The target is a LamB/YcsF family protein from Gammaproteobacteria.

Target sequence: MKATQVDLNADLGEGAPNDRELLQLISSANISCGAHAGDADSIRAALQNAVEFGVVVGAHPSYPDREHMGRRSLDIPINELRDSILRQLKYLCDMASSEGARVCHVKAHGALYNDMATDQALAEKFCDWVREFDTRLTVVGLAGSALLQTARVFGIRTRAEAFVDRRYQTDGTLVPRSQPDALIHDADAAIKQALSIIKHGYLMTVTGQRLSVNAETFCVHGDTPEALLFASRLVTSLREEGIRIAS

Starting minibinder sequence: MKKLEKEIIDLKIKIIQFKAAIKKLEKIMKNPELKEEPPYEYQEYLNQYPIAQHLYKKPIKELKEKLQ

All structures and outcomes below are computed predictions, plausible but not verified by measurement.

The mutant E44D/L55K is far inferior to the starting design by the score. In the binder's third helix, Glu44 forms a salt bridge with target Arg152, and Leu55 packs against target Glu124, Val153 and Phe154. The mutant has no reliable pose. Aspartate keeps the charge at 44, so lysine beside two hydrophobic residues is the likelier problem.

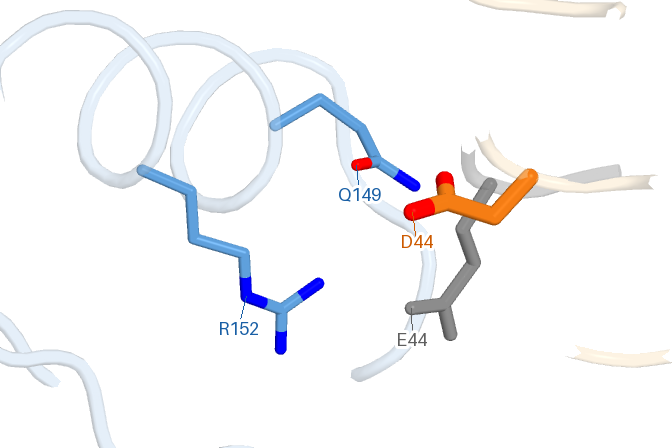
E44D overlaid on the parent's pose near target Gln149 and Arg152, with the old side chain gray, the new one orange and target residues blue. The close-ups each come from a single predicted structure, whose polar contacts are dashed; only those that persist from model to model count as bonds in the text.

Q17F/F18L/Y40F/H54K is computed to be highly unfavorable. In the parent, binder Gln17 and His54 hydrogen-bond to target Arg131 and Glu124, respectively. Binder Phe18, in the first helix, rests on target Val153 and Phe154, while binder Tyr40 touches target Asn214. The model cannot place the mutant with confidence, and the four mutations cannot be judged separately.

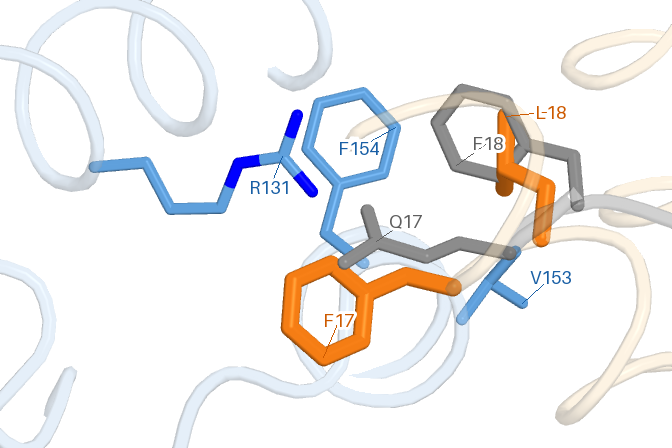
Q17F and F18L beside target Arg131, Val153 and Phe154.

I51Y/L55Q is much less likely to bind, by the model. Binder Ile51 lies against target Gln120, Gln149 and Val153, one helical turn from binder Leu55. Making both side chains more polar plausibly weakens the hydrophobic cover over that valine, although no dependable pose emerges to show it.

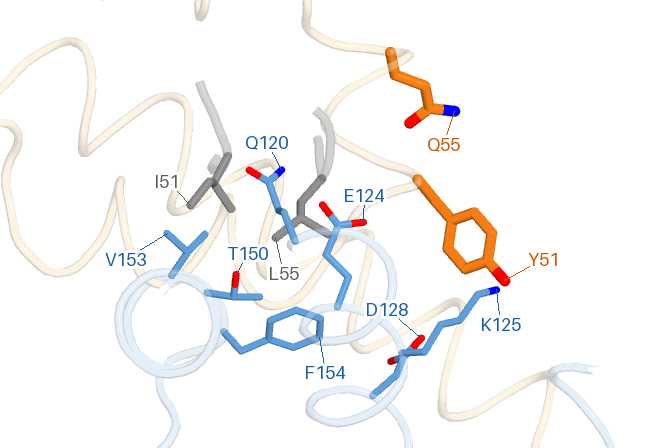
I51Y and L55Q overlaid on the parent's pose near target Gln120, Glu124, Val153 and Phe154.

The score also puts Y40L/Q48K far below the parent. Binder Gln48 hydrogen-bonds to target Gln149 and packs against it, Arg152 and Val153. Lysine would bring a positive charge near that arginine, while leucine removes the ring with which binder Tyr40 meets target Asn214. Either could explain why the docking becomes uncertain.

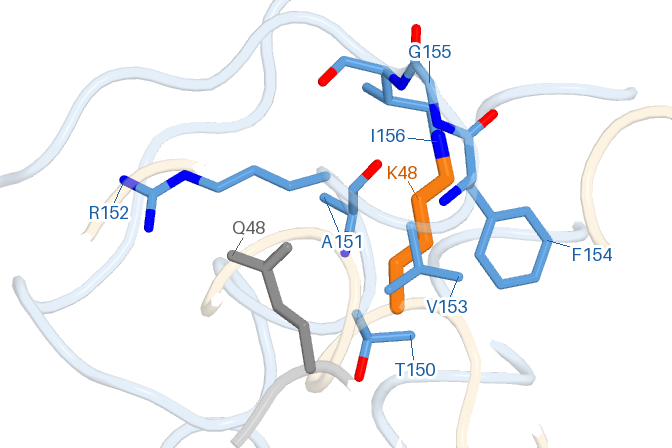
Q48K overlaid on the parent's pose near target Arg152, Val153 and Phe154.

I51T/A52L is computed to be strongly unfavorable. Binder Ile51 and Ala52 both touch target Val153. Threonine offers less hydrophobic surface, and leucine may be too large for the space alanine occupies. With no credible pose for the mutant, both explanations remain inferences.

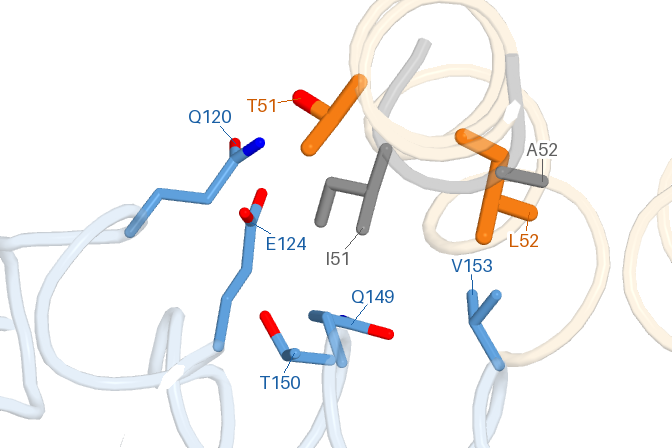
I51T and A52L overlaid on the parent's pose near target Gln120, Gln149 and Val153.

Q17M/E44D is far superior by the score and becomes the parent. Binder Met17 trades glutamine's hydrogen bond to target Arg131 for packing against Arg131 and Phe154, which suits a flexible nonpolar side chain. Binder Asp44 keeps the salt bridge to target Arg152 and adds packing and a hydrogen bond with Gln149. Elsewhere, binder Asp10 pairs with target Arg131 and binder Tyr40 packs on target Arg152, though binder Lys14 now lies near the like-charged target Arg131. Neither mutation can take sole credit, but the tolerance of Asp44 strengthens the case against L55K in the first mutant.

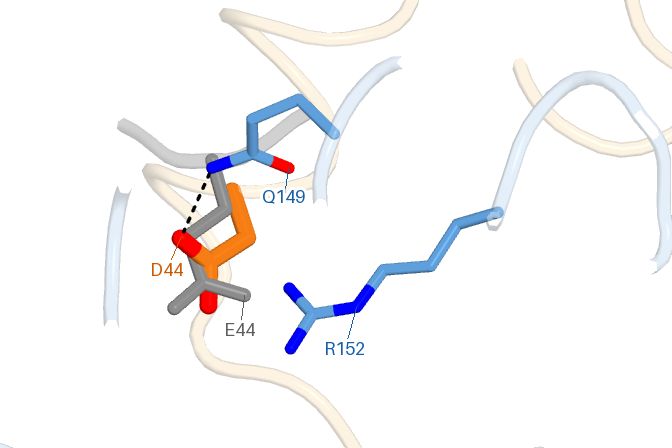
E44D beside target Gln149 and Arg152.

M17P/K58R is far less likely to bind than this new parent, by the model, and yields no trustworthy pose. Arginine could in principle preserve binder Lys58's salt bridge with target Glu124. Proline is the stronger suspect, since it removes methionine's reach toward target Arg131 and Phe154 and interrupts backbone hydrogen bonding in the binder's first helix.

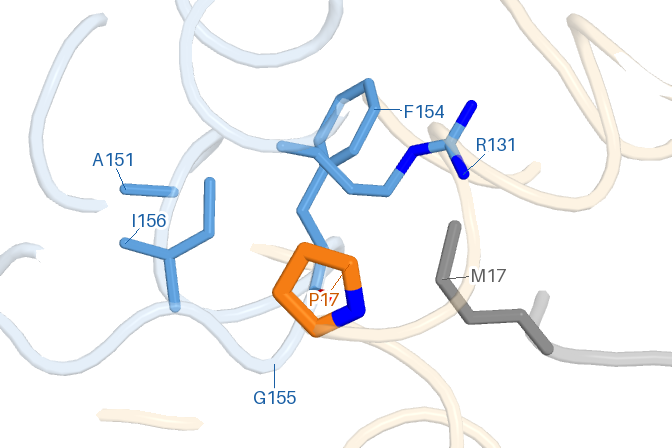
M17P overlaid on the parent's pose near target Arg131 and Phe154.

Y40F/L55F is markedly inferior by the score. Binder Tyr40, which rests on target Arg152, loses its hydroxyl, and a rigid ring replaces binder Leu55 against target Glu124, Val153 and Phe154. The mutant's placement is unresolved, but the result suggests that hydrophobicity alone is not enough at one or both positions.

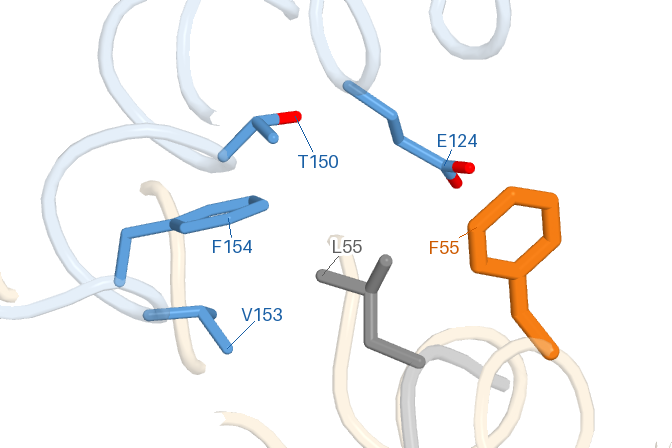
L55F overlaid on the parent's pose near target Glu124, Val153 and Phe154.

A21R/K58R is computed to be roughly neutral, so the parent stays. Binder Arg21 packs against target Val153, which alanine only grazes, and binder Arg58 keeps the salt bridge to target Glu124. Binder Asp44 and Gln48, however, lose their hydrogen bonds to target Gln149, and Gln48 its packing there, perhaps canceling the gain. That Arg58 is tolerated points again to proline as the earlier problem.

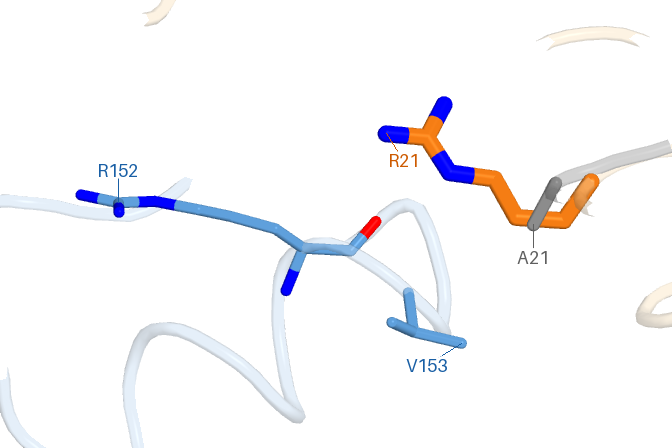
A21R beside target Arg152 and Val153.

K14R/A52V is much less likely to bind, by the model. Binder Lys14 forms a salt bridge with target Asp128 while lying against Arg131, where a bulkier positive group may fit poorly. Valine adds a branch where binder Ala52 meets target Val153, and it favors helices less than alanine does. No firm pose is available to distinguish these effects.

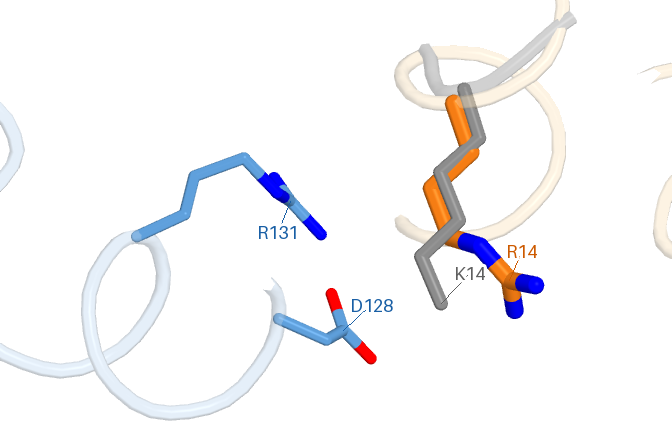
K14R overlaid on the parent's pose near target Asp128 and Arg131.

L25Y/P38K is computed to be favorable and is carried forward. Neither original residue touches the target steadily, but binder Tyr25 reaches from the first helix to target Val153. Binder Lys38, in a loop, still makes no lasting contact. Binder Tyr40 exchanges target Arg152 for packing and a hydrogen bond with Ser212, and binder Ala52 loses touch with target Val153. The new aromatic contact is a plausible benefit, though the loop mutation may also contribute.

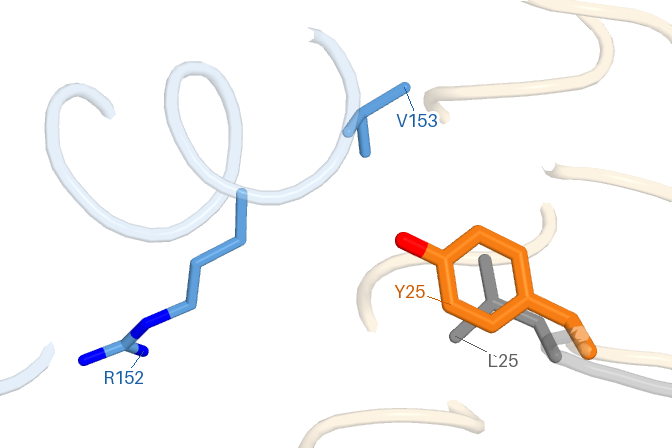
L25Y beside target Arg152 and Val153.

I9L/I16V/D44E/P59S is superior by the score and becomes the parent in turn. Restoring binder Glu44 keeps the salt bridge to target Arg152 but gives up the hydrogen bond to Gln149. Binder positions 9, 16 and 59 have no steady target contact before or after. Binder Ala52 regains target Val153 as binder Leu55 loses it, and binder Met17 leaves target Arg131. These contacts do not explain the improvement, which may arise within the binder's own fold.

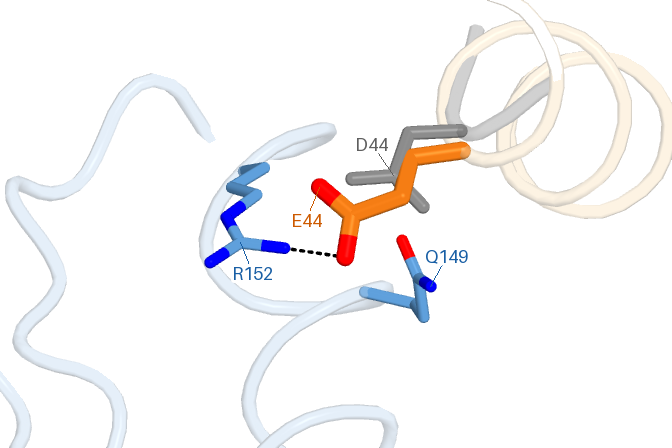
D44E beside target Gln149 and Arg152.

Y25F/L55V is about as likely to bind as the parent, by the model, and is not retained. Binder Phe25 only brushes target Val153, while binder Val55 keeps leucine's packing against target Glu124 and Phe154. A smaller aliphatic side chain thus appears acceptable at 55.

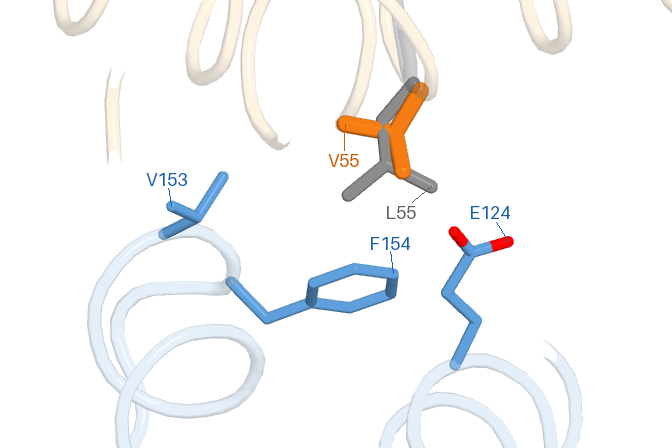
L55V beside target Glu124, Val153 and Phe154.

Y25I/A52G is computed to be very unfavorable, with no convincing pose. Binder Tyr25 and Ala52 both pack against target Val153, and both are shortened. Isoleucine may fall short of the valine, as leucine did, while glycine removes the contacting methyl group and may loosen the third helix.

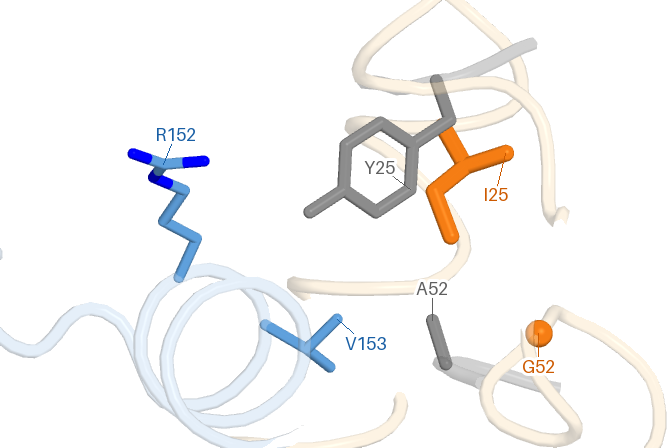
Y25I and A52G overlaid on the parent's pose near target Arg152 and Val153.

D10E/F18Y/A52F/L55W is far inferior by the score. It lengthens binder Asp10, which pairs with target Arg131 close to Asp128, and enlarges binder Phe18, Ala52 and Leu55, which together cover target Val153 and Phe154. Crowding of this patch is a reasonable guess, but the model settles on no clear arrangement.

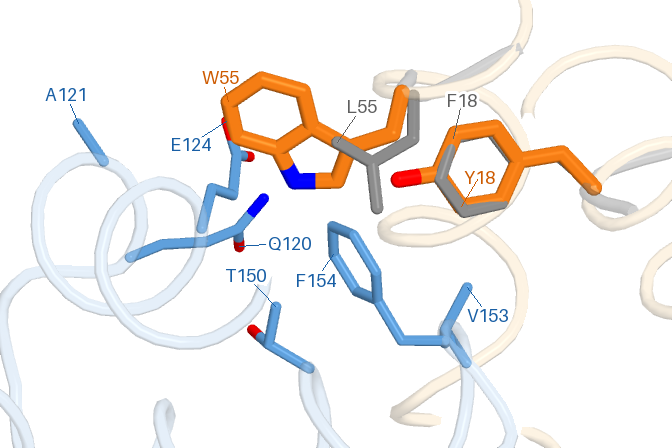
L55W and F18Y overlaid on the parent's pose near target Glu124, Val153 and Phe154.

Y40V/I51F is less likely to bind, by the model, and is discarded. Binder Val40 loses tyrosine's contact with target Ser212. Binder Phe51 keeps target Gln120 and Gln149 but touches Ala146 in place of Val153. Binder Gln48 also loses that valine, although binder Leu55 regains it. Both the lost contact at 40 and the rearranged packing may contribute.

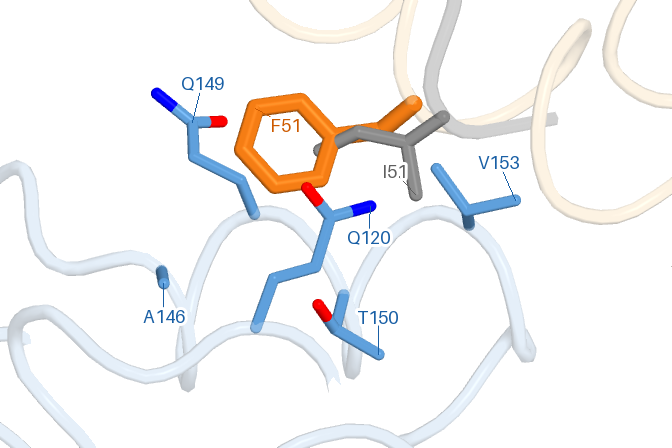
I51F beside target Gln120, Ala146, Gln149 and Val153.

The best design overall carries I9L/I16V/Q17M/L25Y/P38K/P59S. It is far superior to the starting design by the score, and its interface is predicted with confidence.

Final sequence: MKKLEKEILDLKIKIVMFKAAIKKYEKIMKNPELKEEKPYEYQEYLNQYPIAQHLYKKSIKELKEKLQ

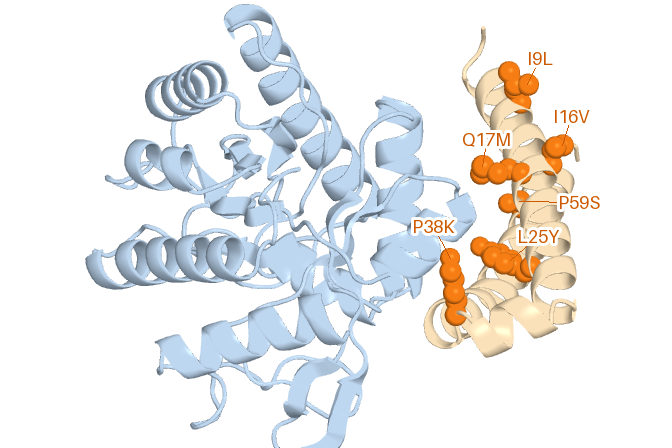
The final complex, with the target pale blue, the binder pale orange and side chains that differ from the start as orange spheres.

The predictions favor a binder that closely covers the target's helical Val153 and Phe154. On the binder's first helix, this means flexible, nonpolar Met17 and aromatic Phe18 and Tyr25. On the third, it means aliphatic Ile51, small Ala52, and leucine or valine at 55, with Tyr40 reaching target Ser212 farther out.

Around this core, the model favors complementary polar groups. Binder Asp10 and Lys14 pair with target Arg131 and Asp128, respectively, and either acidic residue at binder position 44 pairs with target Arg152. Binder Gln48 hydrogen-bonds to target Gln149, while binder His54 and a lysine or arginine at 58 engage target Glu124.

The changes to avoid in the binder appear to be proline at 17, lysine at 48, polar or aromatic replacements at 51 and 55, and either enlarging or removing the methyl group at 52. Every mutant that replaces Tyr40 also fares worse. Because each mutation is tested alongside others, these cautions are inferences from combinations.